User: The target is a DUF3299 domain-containing protein from a Bacteroidota bacterium, possibly a single domain of it.

Target sequence: MKKILWTVIFLSFFSLVQAQEHEIIHNRITSEVWDKIAGIKHRVVDDYEYYPIFEEKLKALDGKVVTLKGYIVPIKEGVEHSSFLLSVLPINQCFYCGKNGIPMMVEVNTKKPVRYTENIVNVKGTLKLYNVNAAFACPVVLQQALVSE

Starting minibinder: MTEKERLEIEQEILWSQKEIVFNQIKKALKNGEDSDELQEIFDDLNEEYYYTLFALAAVRMSQ

Backbone model:
């Protein structure tokens, strides 16, 4: 009787733990600015370079102050970050299962170091477009950014 | 070796492999050779690189 009761409690606890480990699928964050970033195409230049093609709607934002919502993706160790990625999906989202793919991201360089948070943040900064090999560098950057929750 | 250290090494390896395969694509194109298989390999390496980037970020934030 006592062992059976403990077994049932343990199995119930194990089921609750597995349910809490169940992946939560978040909707991608969307906005007008993110939609313009989503329109970036890529071309091969000189038969071996991989460069972004910026549409006019996005080019109109080059050098402008914008605000983007997103999730912080740290690229360095530590509790404070002056450079990180901003993603439309959180870092714990499974993207390789064919459900999400690689999420849209921009690079962020902040005026002041920012403490990591798992919450959605608002990032206000100067949007800059870079004609770089997109295979090895991010073509969209928010410069001199300020972060708020 | 810790999970973080393994992921850091894997990230560096994947980045280097991306560079190597990218250079092989460039050589094939300059020589007028087919590069489709190399481009598929590059795309797979790029996906693995970003997966490792997110996994490493998650491990670092959980410590």
């Amino acid at each position: 009787m006592k062992k059976i009761l403990w077994t049932v409690i343990f199995l119930s606890f194990f089921s609750l733990v597995q349910a809490q480990e169940h992946e939560i699928i978040h909707n991608r964050i969307t906005s007008e600015v993110w939609d313009k970033i989503a329109g970036i195409k890529h071309r091969v230049v000189d038969d071996y370079e991989y460069y972004p093609i910026f549409e006019e709607k996005l080019k109109a934002l080059d050098g402008k102050v914008v605000t983007l919502k997103g999730y912080i993706v740290p690229i360095k160790e530590g509790v404070e970050h002056s450079s990180f990625l901003l993603s439309v999906l959180p870092i714990n989202q499974c993207f390789y299962c064919g459900k999400n793919g690689i999420p849209m991201m921009v690079e962020v360089n902040t005026k002041k170091p920012v403490r990591y948070t798992e919450n959605i943040v608002n990032v206000k900064g100067t949007l800059k477009l870079y004609n770089v090999n997109a295979a090895f560098a991010c073509p969209v950057v928010l410069q001199q950014a300020l972060v708020s929750e | 070796m810790t999970e973080k250290e393994r992921l850091e090494i894997e990230q560096e390896i994947l980045w280097s492999q991306k560079e190597i395969v990218f250079n092989q694509i460039k050589k094939a194109l300059k020589n007028g050779e087919d590069s489709d298989e190399l481009q598929e390999i590059f795309d797979d390496l790029n996906e693995e690189y970003y997966y490792t980037l997110f996994a490493l970020a998650a491990v670092r934030m959980s410590q």

What does the site look like?

Model: The target offers a hydrophobic patch around V73, L85, I91, F95, I102 and M105, which binder helix 2 covers. Helix 1 reaches the target's Y48, E77, A135 and F136. All structures and outcomes here are computed, so even believable effects on binding remain unmeasured.

User: The first step is F54L. Binder F54 rests against target V73, I91, P103 and M105. What happens?

Model: It ranks lower than the start. Leucine trades those partners for target F95, probably because it is too small to fill the ring's space.

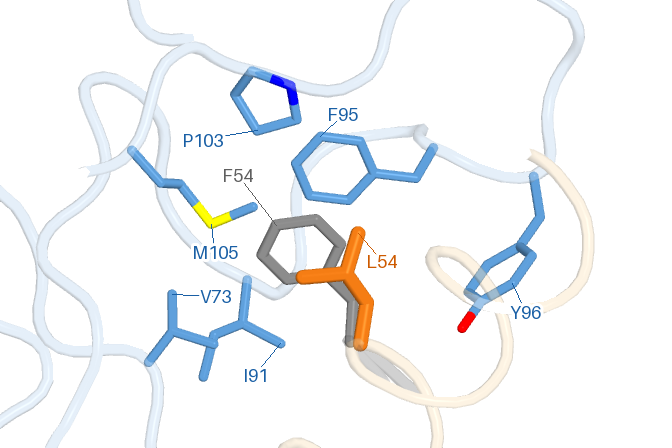
F54L near target V73, I91, F95 and M105, with the old side chain gray, the new orange and the target blue. In every panel, a dashed line is a polar contact in that particular model; a bond that most other predictions lack is treated as absent in the text.

User: What about K18I? The lysine hydrogen-bonds to the target's A135 backbone and lies against F136.

Model: This ranks far lower, with no reliable binding arrangement predicted. Isoleucine's side chain cannot donate that hydrogen bond, a likely cause.

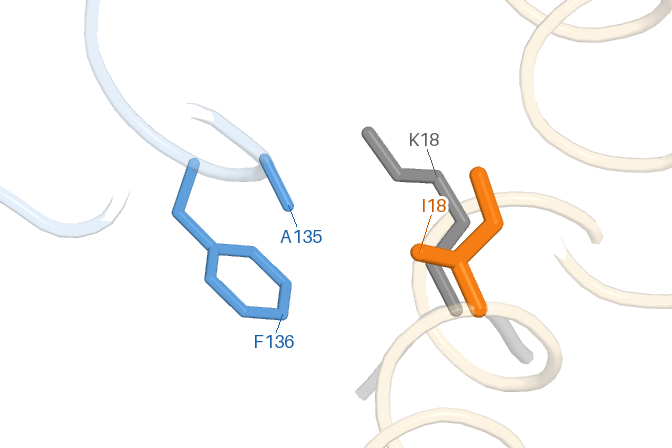
K18I beside target A135 and F136.

User: And F54N, replacing the ring that meets target V73, I91, P103 and M105?

Model: The design falls far down the ranking and has no dependable placement. Asparagine is both small and polar, so it presumably suits this greasy patch even less than leucine.

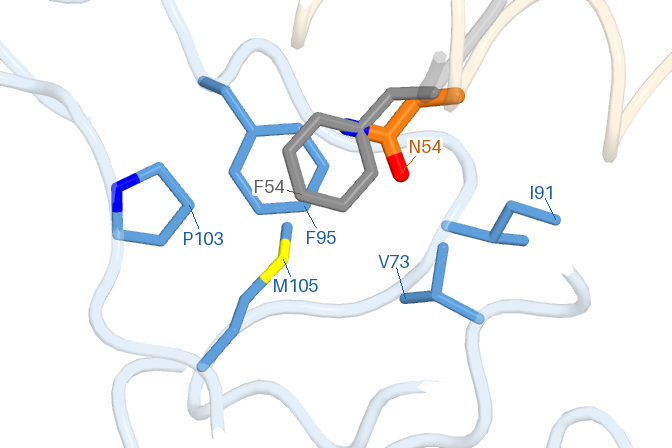
F54N among target V73, I91, F95, P103 and M105.

User: Next is K18V/A57V. Binder K18 contacts target A135 and F136, while A57 touches target I91.

Model: The pair ranks far lower, and its docking is uncertain. Losing the lysine could be enough, given K18I, so the effect of A57V is unknown.

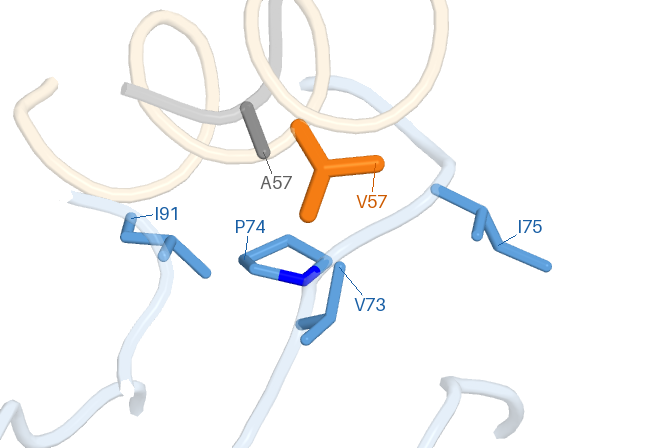
A57V laid onto the earlier design's pose, near target V73, P74, I75 and I91.

User: How does L53D fare? That leucine sits against target L85.

Model: It ranks far below the start, without a trustworthy model of the complex. Burying a charge against a hydrophobic side chain is probably costly.

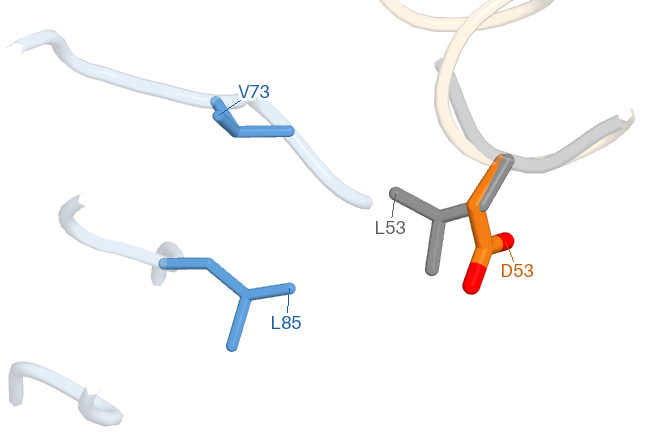
L53D laid onto the earlier design's pose, by target V73 and L85.

User: Consider N46H/Y51H. Binder N46 grazes target I102, and Y51 leans on target F95.

Model: This ranks higher and becomes the current lead, with both edits carried forward. H46 meets target A135, while H51 keeps the F95 contact. The added packing or the smaller ring at 51 may help, but neither is tested alone.

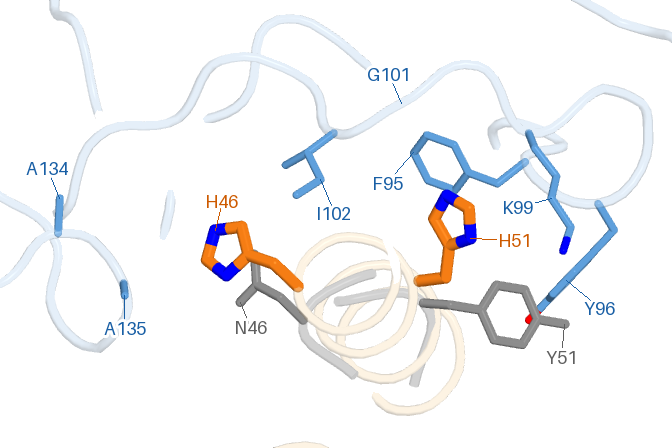
N46H/Y51H near target F95, G101, I102 and A135.

User: What of A57D/A58F? Binder A57 touches target I91, and A58 only brushes it.

Model: Together they rank far lower than the current lead, and no convincing complex emerges. A charge beside the target's I91 or crowding by the ring could be responsible.

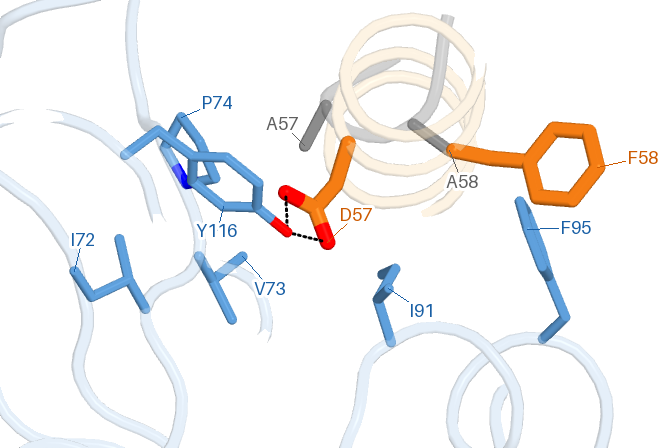
A57D/A58F around target V73, P74, I91 and F95.

User: Then D43N, where the aspartate has no consistent target partner?

Model: The ranking is about level, so the edit is not kept. N43 skims target Y48, binder I25, L29 and Q39 gain contact with that ring, and binder F22 leaves target Y50. This charge seems to matter little.

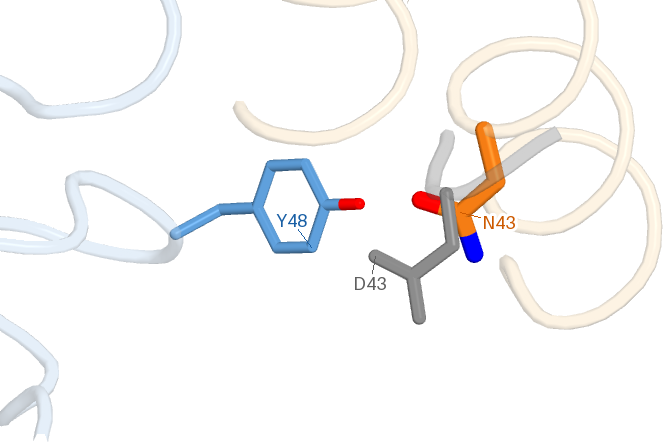
D43N near target Y48.

User: What does L53W do to the leucine's contact with target L85?

Model: The variant ranks far lower and cannot be placed with confidence. Tryptophan is hydrophobic but probably too bulky; with L53D, this suggests that size and polarity both matter.

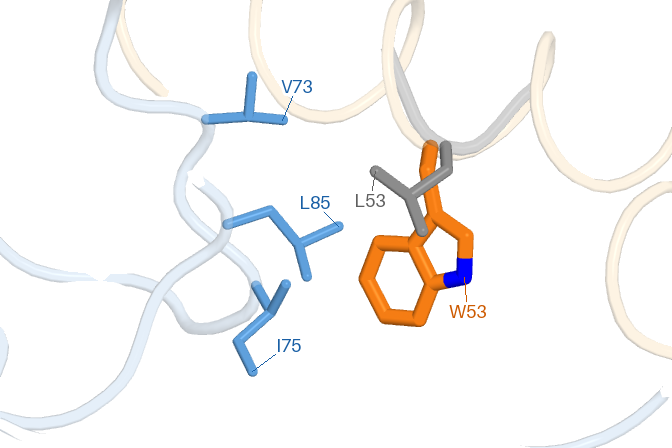
L53W beside target V73, I75 and L85.

User: How about E10K? This helix 1 glutamate makes no lasting contact with the target.

Model: It ranks higher, and E10K joins the current lead. K10 has no steady partner either, but binder L29 now meets target Y48, binder A58 meets target I91, and binder E48 hydrogen-bonds to target Y96. The charge reversal may act indirectly; the contacts don't show how.

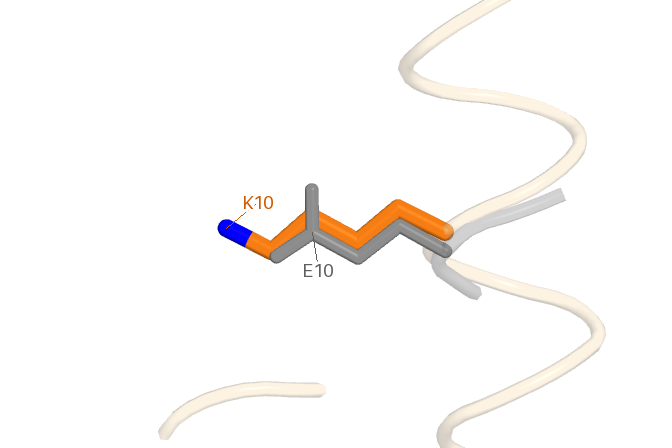
E10K, with no target residue close enough to draw.

User: Next, E48V changes the binder glutamate that hydrogen-bonds to target Y96.

Model: That ranks lower. Valine finds no regular partner, binder A58 leaves target I91, and binder L29 picks up target D47. The missing hydrogen bond may contribute, as may valine's weaker preference for helices.

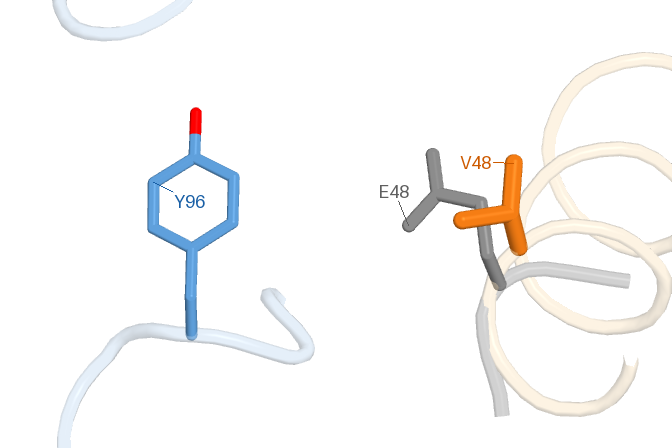
E48V beside target Y96.

User: And Y50E/R60I? Binder Y50 covers target I102 and M105, while R60 lies along target K76 and E77.

Model: The combination ranks far lower. E50 retains only target I102 and I60 only target E77, although binder A57 gains target P74. Putting a charge on hydrophobic surface and removing one beside a glutamate could each hurt.

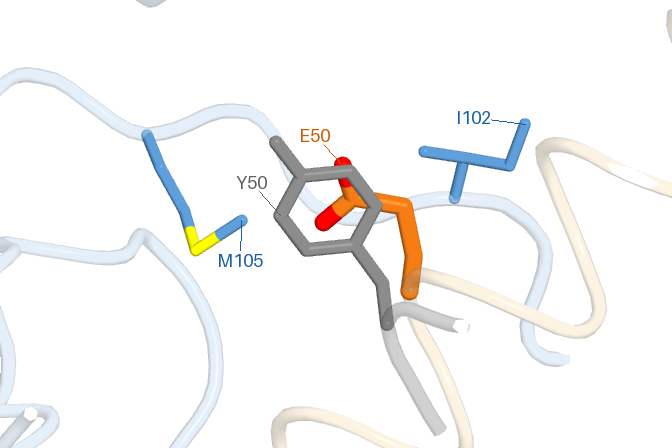
Y50E beside target I102 and M105.

User: What about E8K/L53F? Binder E8 sits near the like-charged target E77, and L53 against target L85.

Model: They land far lower in the ranking. K8 forms a salt bridge with target E77, but F53 shifts to target I75. Binder E47 gains target K99 and N100, while binder K26, E48 and H51 lose their respective contacts with target Y48, Y96 and F95. Bulk at 53 is the suspect, given L53W, though the edits aren't separated.

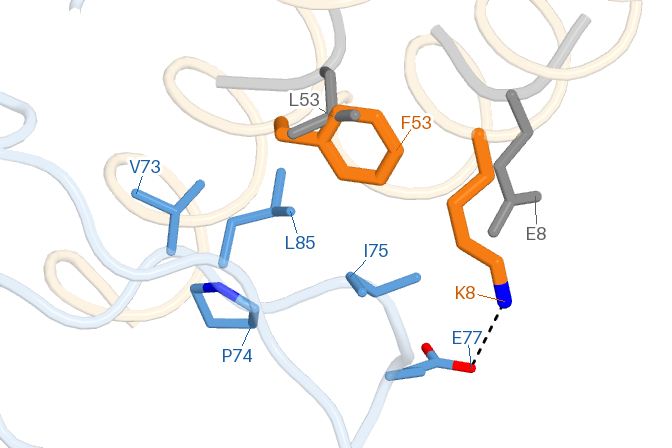
E8K/L53F near target I75, E77 and L85.

User: Now H46N/H51I. Binder H46 touches target I102 and A135; H51 touches target F95 and hydrogen-bonds to the G101 backbone.

Model: It ranks about the same, and the current lead keeps its histidines. N46 only brushes its partners, while I51 nestles against target F95 and Y96, perhaps compensating. Binder M61 leaves target I91, and binder E48's hydrogen bond disappears, so that bond appears dispensable here.

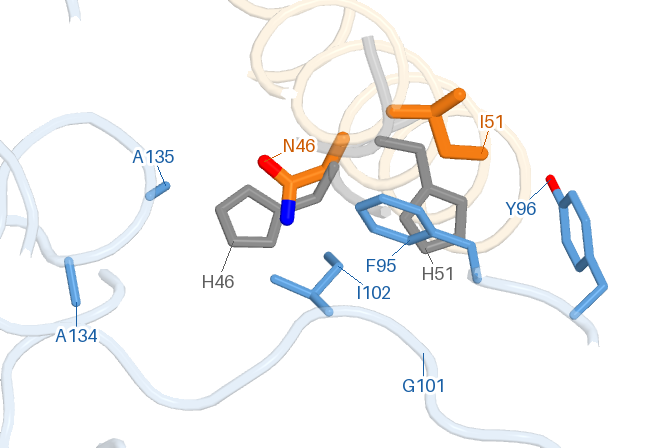
H46N/H51I near target F95, Y96, G101, I102 and A135.

User: How does E47S/M61W do? Binder E47 lies on target G101 and I102, and M61 on target P74, I91 and Y116.

Model: This step ranks far lower. S47 scarcely reaches target I102, and W61 keeps only target Y116. Binder K4, E48 and F54 also lose contacts with target E77, Y96 and P90, respectively. Serine may be too short, or tryptophan too rigid and large to replace methionine.

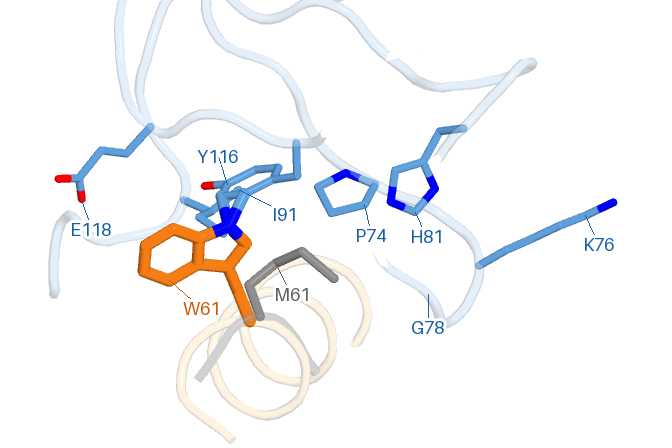
M61W near target P74, I91 and Y116.

User: And F42Q, where the binder's ring meets target A135 and F136?

Model: The ranking hardly moves, and F42 stays. Glutamine touches both only lightly, binder F22 gains target N133, and binder L29 leaves target Y48. Other binder residues cover this target loop, which may make the ring expendable.

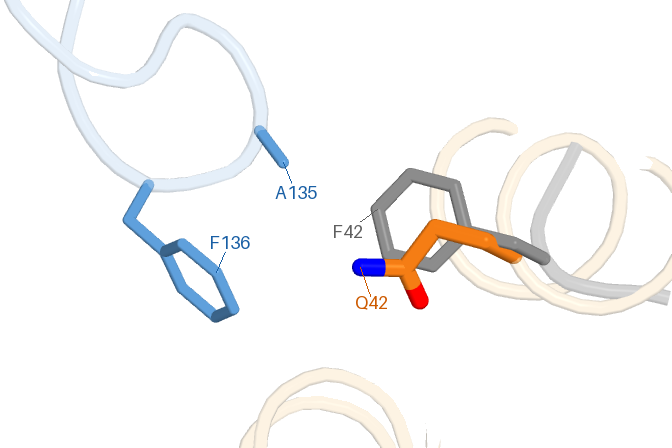
F42Q beside target A135 and F136.

User: What happens with K26F? The lysine lies against target Y48.

Model: It ranks far lower. F26 hardly reaches that tyrosine, binder E48 loses its bond to target Y96, and binder A58 and M61 leave target I91. A stiff ring may fit worse than flexible lysine and shift the binder.

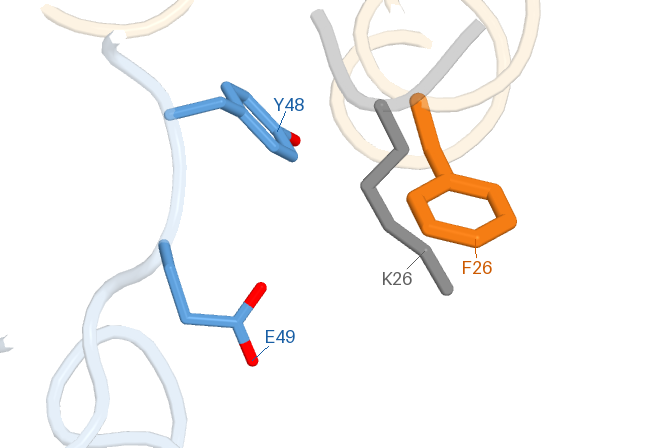
K26F beside target Y48 and E49.

User: What about W15F? The tryptophan rests on target F136.

Model: Phenylalanine ranks lower. It still meets target F136, so the contacts alone don't explain the drop; the smaller ring may cover less surface.

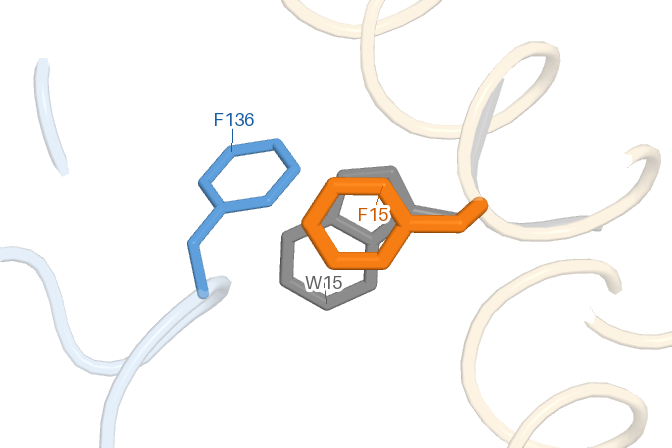
W15F beside target F136.

User: Which design comes out best?

Model: The one carrying E10K/N46H/Y51H. It ranks far higher than the start, with a confidently predicted interface.

Final sequence: MTEKERLEIKQEILWSQKEIVFNQIKKALKNGEDSDELQEIFDDLHEEYYHTLFALAAVRMSQ

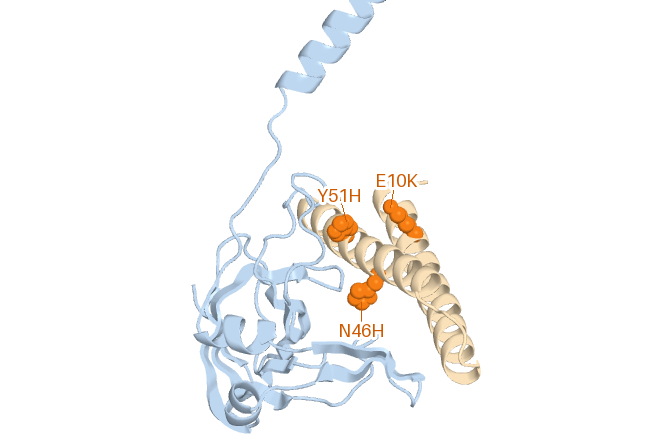
The final complex, with the target pale blue, the binder pale orange and side chains that differ from the start as orange spheres.

User: So what does this target want from a binder?

Model: The predictions favor a closely fitted hydrophobic face on helix 2: phenylalanine at binder 54 over target V73, I91 and M105, and leucine at 53 against target L85. On helix 1, they favor lysine at 18 for the target's A135 backbone, tryptophan at 15 on target F136, and lysine at 26 on target Y48. Lysine at 10 and glutamate at 48 also fare better than the alternatives tried.

Binder Y50, A57, R60 and M61 look worth keeping, though they are only changed in pairs. Positions 42 and 43 tolerate the polar swaps tried, and 46 and 51 accept either two histidines or asparagine with isoleucine. The predictions argue against shrinking 54 or 15, putting charge or bulk at 53, and replacing lysine 18 or 26 with the hydrophobic side chains tried.